# Side-chain recognition between a minibinder and a DUF2835 protein

The target is a bacterial DUF2835 domain-containing protein.

Target sequence: MELYFKLTLSYQDFLPYYQGLADKVEVRESQGRILWINGRHFRRFLTENGIHGQFKLVLDDKGQFVSLERL

Starting minibinder: MKILRRRPVKSKYIDYTFRVDEDGDIVAFDEGGRLIMLADDDVYVFENTEELDALSEEERREFIREIIREYEEFKREWERRR

The predicted pose of the binder on its target:
């Protein structure tokens, strides 16, 4: 299952996930589904300007996480 | 697909039932039998968004936190039996 979404979080908005105070990032993907994604998968995309971009999330047939890529 | 156990949950917003199948996969359905949630430890996918979109943003987040908490409880209880 391939899911596409746009995410814009400032550095300040992302800090709680980095500090362990928050767990899941909420996004709405291109077909209208709501996703709650563990924030750890976004850490490698963090810059001084936060997290910005379009992303592809891949899940297997059982809904398990396979990959997260910035497009 | 063989369903091994069900757990109905009465929610403040949307009633649902967890089902665990023979592969150990847990999913949630609304009262109409529509899929609401696929779950993994890293990602929750919420389907059938018409009911969720009828809620305010705060109500939706409250419901999602509730169903995730209930899912984690159900999963722990199921895993203890196995």

All structures and binding effects described here are computed predictions, not measurements.

## The flanking strands and second helix

Introduced into the starting binder, D25V+E70A is predicted to be neutral for binding. Valine at position 25, on the third strand, rests against target K62 as aspartate does. Position 70, on the second helix, has no lasting target contact in either form. Neither acid appears essential here, and the starting design remains the reference, the best design so far.

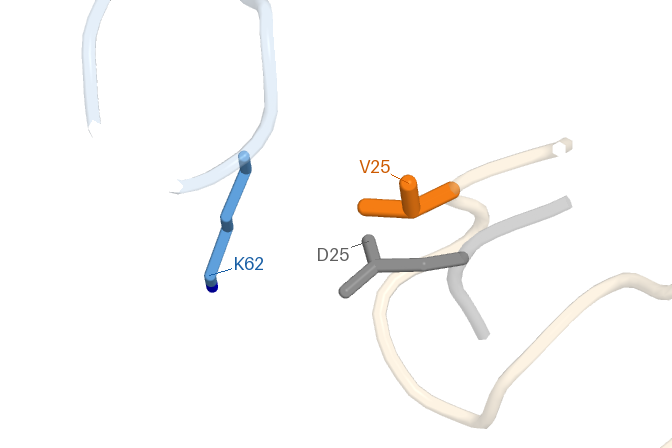
D25V beside target K62, with the old side chain gray, the new one orange and target residues blue. The close-ups each come from a single predicted structure, whose polar contacts are dashed; the discussion ignores those that don't recur across predictions.

The predicted effect of T49Y+R60K+I64F on binding is unfavorable. In the second helix, K60 loses arginine's salt bridge to target E26 and its packing against target I34, while F64 leaves target W36 and only grazes I34. Loop residue Y49 finds no steady partner. Poorer seating of the helix is a plausible cause, though no single swap can be blamed.

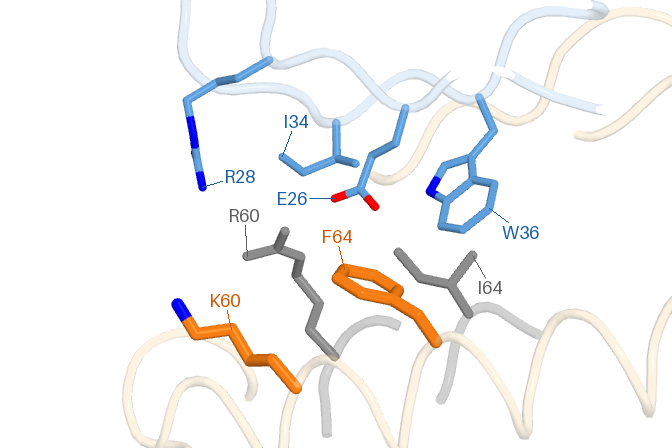
I64F and R60K with target E26, R28, I34 and W36.

With D40Y+Y44M, the modeled complex seems far more loosely bound. M44, on the fifth strand, keeps the backbone hydrogen bond to target W36 but loses tyrosine's contact with target K24. On the fourth strand, position 40 shifts from target Q64 to K62 and G63, and binder V43 parts from target F65. An aromatic ring offers a broad face to a lysine's carbon chain, so its loss at 44 may contribute.

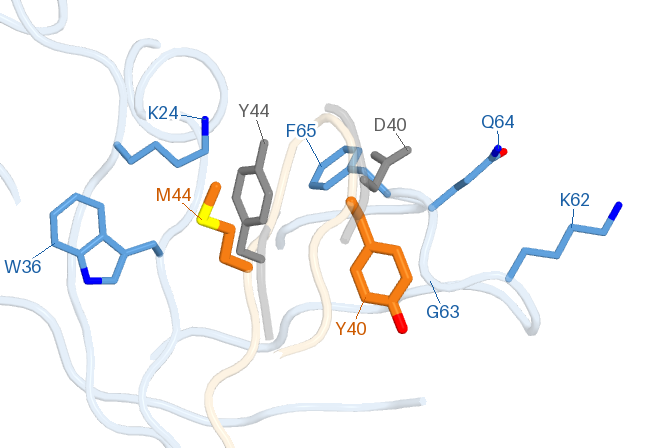
Y44M and D40Y with target K24, W36 and K62 through F65.

D40H+R60I on the binder raises predicted binding above the reference. H40 keeps the contact with target Q64, adds G63 and hydrogen-bonds to the backbone of K62, whose side chain now forms a salt bridge with binder D25. I60 gives up the bridge to target E26 but removes a positive charge from beside target R28. Either swap could supply the gain, and both pass into the new reference.

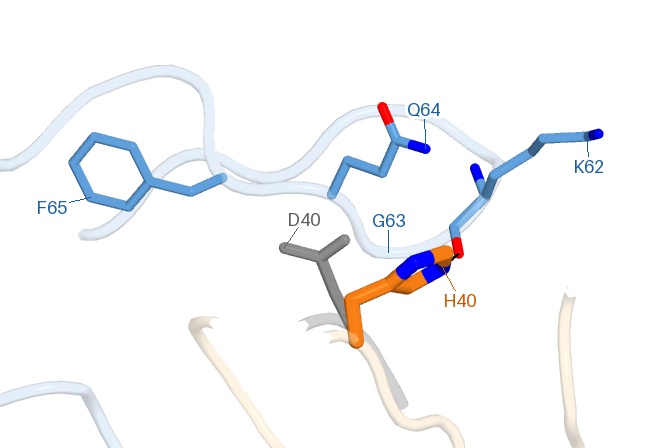
D40H with target K62, G63, Q64 and F65.

The binder is altered by I60R+E72R, and its predicted grip loosens. The helix arginines form salt bridges, R60 with target E26 and R72 with target D23, but they also approach target R28 and K24, respectively. Binder N48 loses target Q31 and R33, and binder V43 loses target F65. On a surface of mixed charge, new salt bridges may not repay the accompanying repulsion and lost contacts.

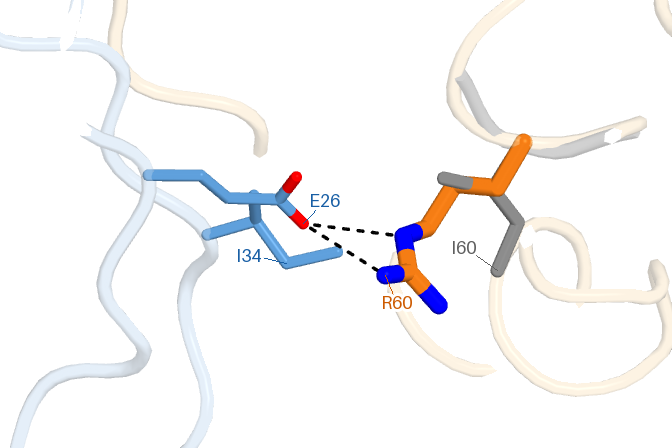
I60R with target E26 and I34, the old binder laid onto the new pose.

## Around the loop facing target N38, R40 and H41

In this binder, A39G+H40D+D42N is a large setback for predicted binding. In the reference, H40 holds the target's K62–Q64 loop and D42 lies against target H41, while A39 has no steady partner. The variant cannot be placed reliably on the target, so its contacts are unknown.

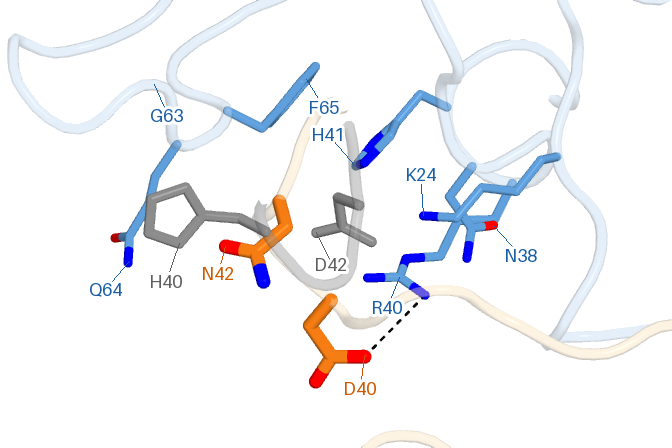
D42N and H40D with target residues including N38, R40, H41 and Q64.

For V27F+H40D+D42N, the computed effect on binding is strongly unfavorable. V27, on the third strand, has no regular target contact to lose, and again no dependable binding arrangement emerges. Suspicion falls on the two swaps shared with the previous variant, although neither is tested alone.

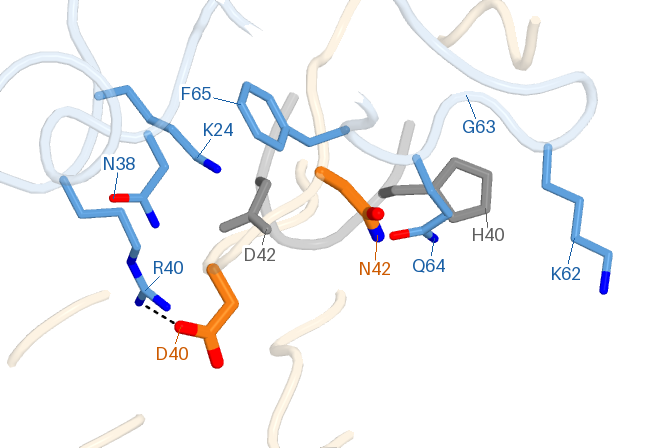
D42N and H40D with target N38, R40 and K62 through F65.

With D42N+I60R, the predicted complex seems much less tightly bound. N42 keeps the backbone hydrogen bond to target N38, but its packing moves from target H41 to N38. Binder L38 leaves target K62 and G63, and R60 again sits near both target E26 and R28. The cost could come from the rearranged loop, the returning arginine or both.

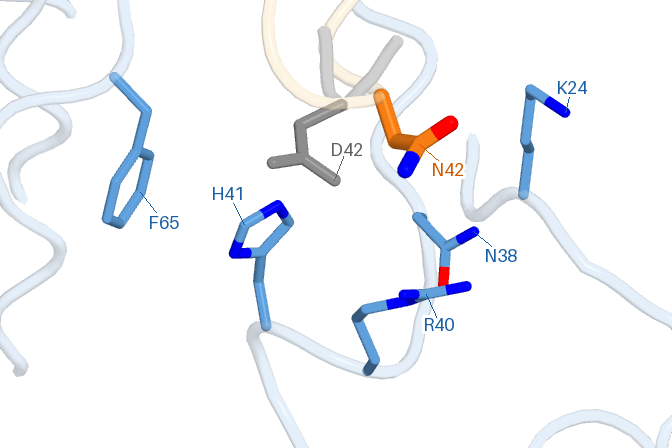
D42N with target K24, N38, R40, H41 and F65.

D42G alone lifts predicted binding above the reference. Glycine gives up packing against target H41 and preserves the backbone bond to target N38. Its neighbor, binder D41, trades a backbone hydrogen bond to target K24 for bonds to target R40 and H41, and gains a salt bridge with R40. Glycine's backbone freedom probably lets the loop settle where D41 can meet this basic patch. The swap joins D40H+R60I in the reference.

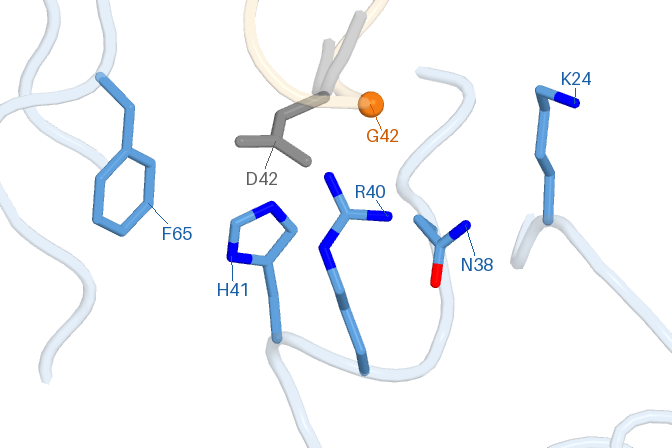
D42G with target K24, N38, R40, H41 and F65.

Altering the binder by A39G+H40D+Y44F loosens its modeled grip. D40 only brushes target Q64, without histidine's bond to the target K62 backbone. F44 retains target K24 and the backbone bond to target W36 but no longer packs against that tryptophan. Binder D41 also loses its backbone bonds to target R40 and H41, suggesting a disturbance that spreads through the loop.

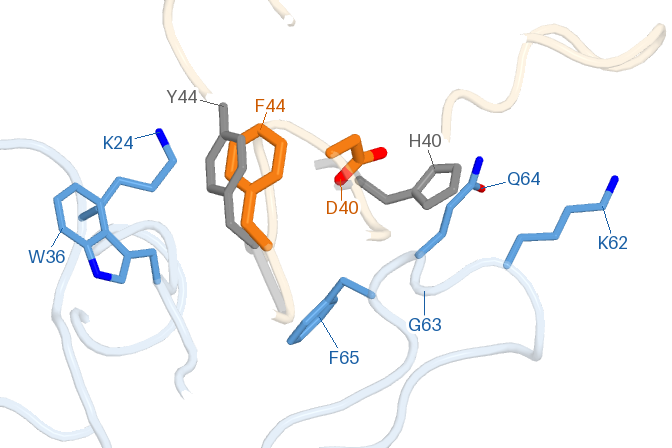
Y44F and H40D with target K24, W36 and K62 through F65.

Introducing D21F+D23Y+G42E is a major setback for computed binding, and leaves the binder's position uncertain. Binder D21 and D23 both form salt bridges with target K62 in the reference, which uncharged aromatic rings cannot do. E42 also puts a side chain back where glycine appears to suit the loop.

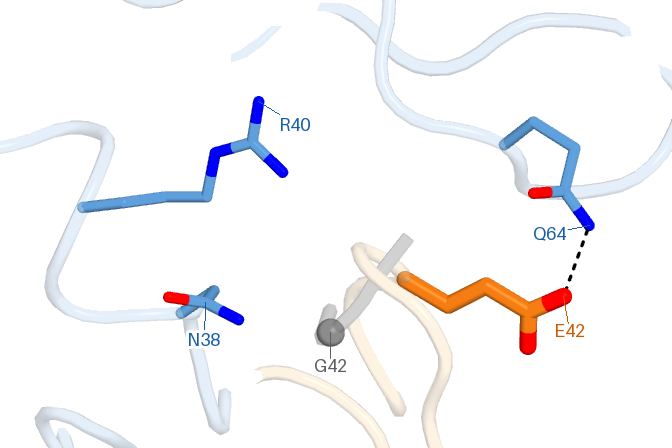
G42E with target N38, R40 and Q64.

## The pairing strand and its surroundings

The modeled effect of D21Y+V43H on binding is very unfavorable. The first swap removes a charged partner of target K62, and the second replaces a valine lying against target I37 with a larger, polar ring. Histidine may suit that hydrophobic site poorly, but there is no trustworthy arrangement of the complex to confirm it.

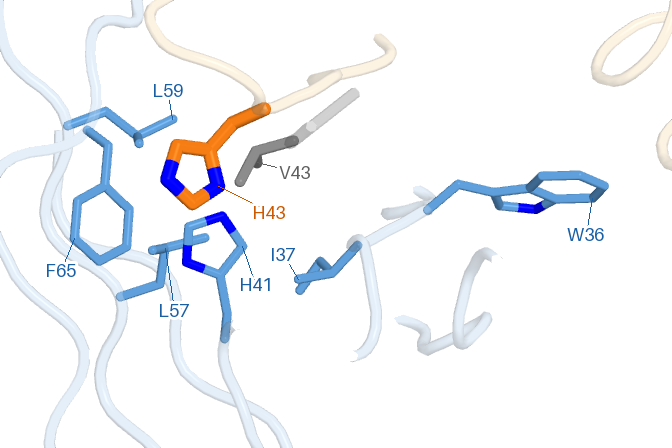
V43H with target W36, I37, H41, L57, L59 and F65, the variant laid onto the earlier design's pose.

With A39G alone, the computed complex seems more loosely bound. Neither residue makes steady contact with the target, and the contacts do not explain the decline. Glycine often destabilizes a β-strand, so flexibility that seems useful in the loop may be costly in the fourth strand. This swap could also account for some of the loss in the earlier variants containing it.

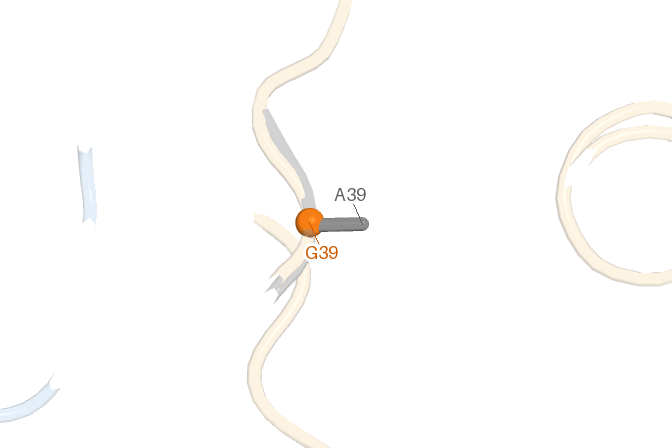
A39G, with no target residue close enough to be drawn.

G42D+Y44L+K75R on the binder sends predicted binding far below the reference. The variant gives up both the loop glycine and the ring that lies against target K24 and W36, whereas helix residue K75 has no steady contact to lose. The first two swaps are thus the likelier causes, though the binder's placement is too uncertain to interpret.

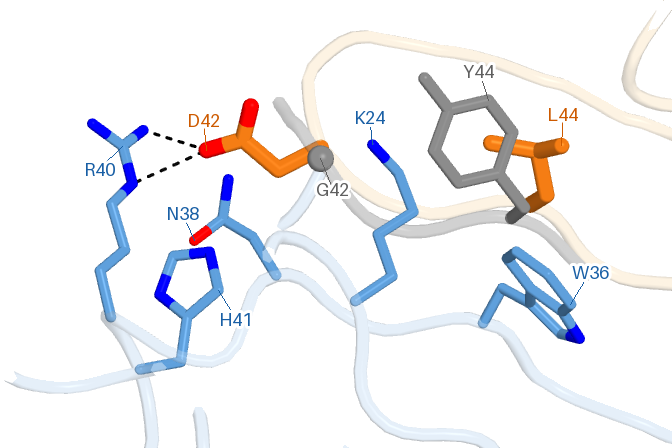
G42D and Y44L with target K24, W36, N38, R40 and H41.

The binder is changed by H40Y+D41W+E57D, and its expected grip weakens greatly. W41 cannot reproduce aspartate's salt bridge to target R40, and Y40 replaces the histidine bonded to the target K62 backbone. Helix residue E57 only skims target R28 in the reference. Two adjacent bulky rings may crowd the loop, but no reliable model of the complex shows this.

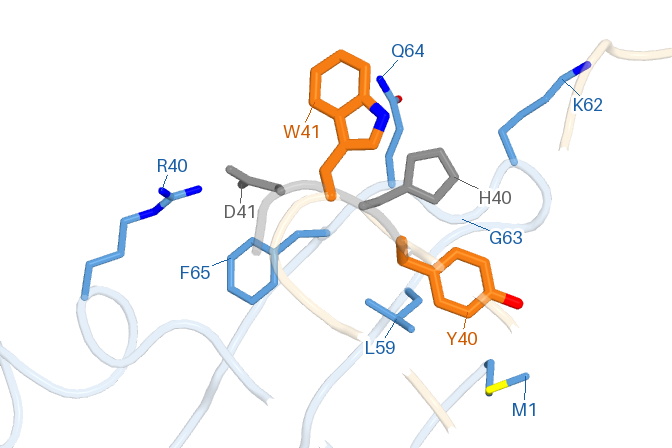
H40Y and D41W with target M1, R40, L59 and K62 through F65.

Introduced together, D25G+V43W+I60M are a large setback for predicted binding. W43 reaches beyond target I37 to H41, L57, F65 and L68, and M60 rests against target I34. However, G25 loses the salt bridge to target K62, and binder H40 lets go of K62 and G63. Tryptophan may be wedging the surfaces apart even as it touches more residues, or glycine may weaken the third strand.

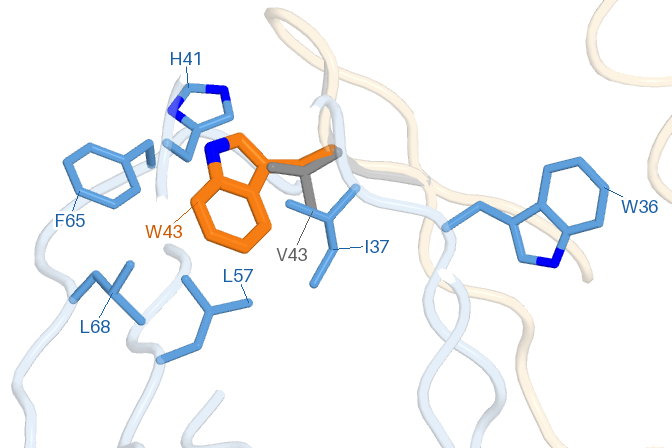
V43W with target W36, I37, H41, L57, F65 and L68.

The predicted effect of D25N+V45M+I60S on binding is favorable. Where V45 touches only target L35, the longer, flexible methionine also reaches target M1, R33 and L59. N25 exchanges the salt bridge with target K62 for packing against it and a hydrogen bond to target Q64, while S60 has no steady contact. Binder H40 moves its hydrogen bond to the target F65 backbone, and binder V43 gains target L57 and F65. Fuller hydrophobic packing is a reasonable explanation, though no swap is isolated. All three are kept.

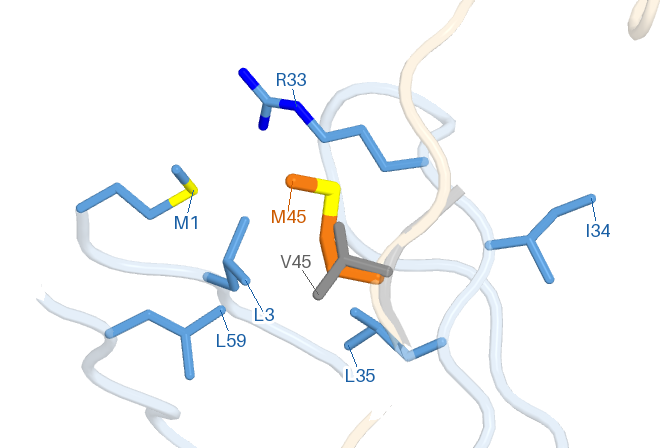
V45M with target M1, L3, R33, I34, L35 and L59.

## The whole interface

The best design is this last variant, which differs from the start by D25N+D40H+D42G+V45M+R60S. It is predicted to bind far better than the starting design, with a confidently modeled interface.

Final sequence: MKILRRRPVKSKYIDYTFRVDEDGNIVAFDEGGRLIMLAHDGVYMFENTEELDALSEEESREFIREIIREYEEFKREWERRR

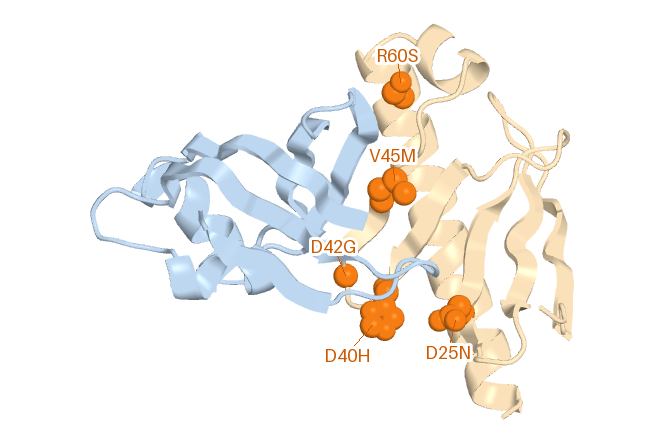
The final complex, with the target pale blue, the binder pale orange and side chains that differ from the start as orange spheres.

The predictions favor a binder whose backbone at positions 42, 44 and 46 pairs with target N38, W36 and I34. Along this stretch they favor a compact hydrophobic valine at 43 against target I37, L57 and F65, tyrosine at 44 against target K24 and W36, and probably methionine at 45. The clearest single preference is for glycine at 42, which appears to let the binder's acidic D41 engage target R40.

On one flank, the target's K62–F65 loop is met by acids at binder positions 21 and 23 and by hydrogen-bonding side chains at 25 and 40. On the other, binder I64 and I68 cover target W36, while binder E47, R61 and E72 pair with target R33, E26 and K24, respectively. Position 60 seems to need no target contact.

The predictions argue against glycine at binder position 39. Less directly, because these swaps come in combinations, they also disfavor arginine at 60, large rings at 41 or 43, aspartate or tyrosine at 40, and replacement of the tyrosine at 44.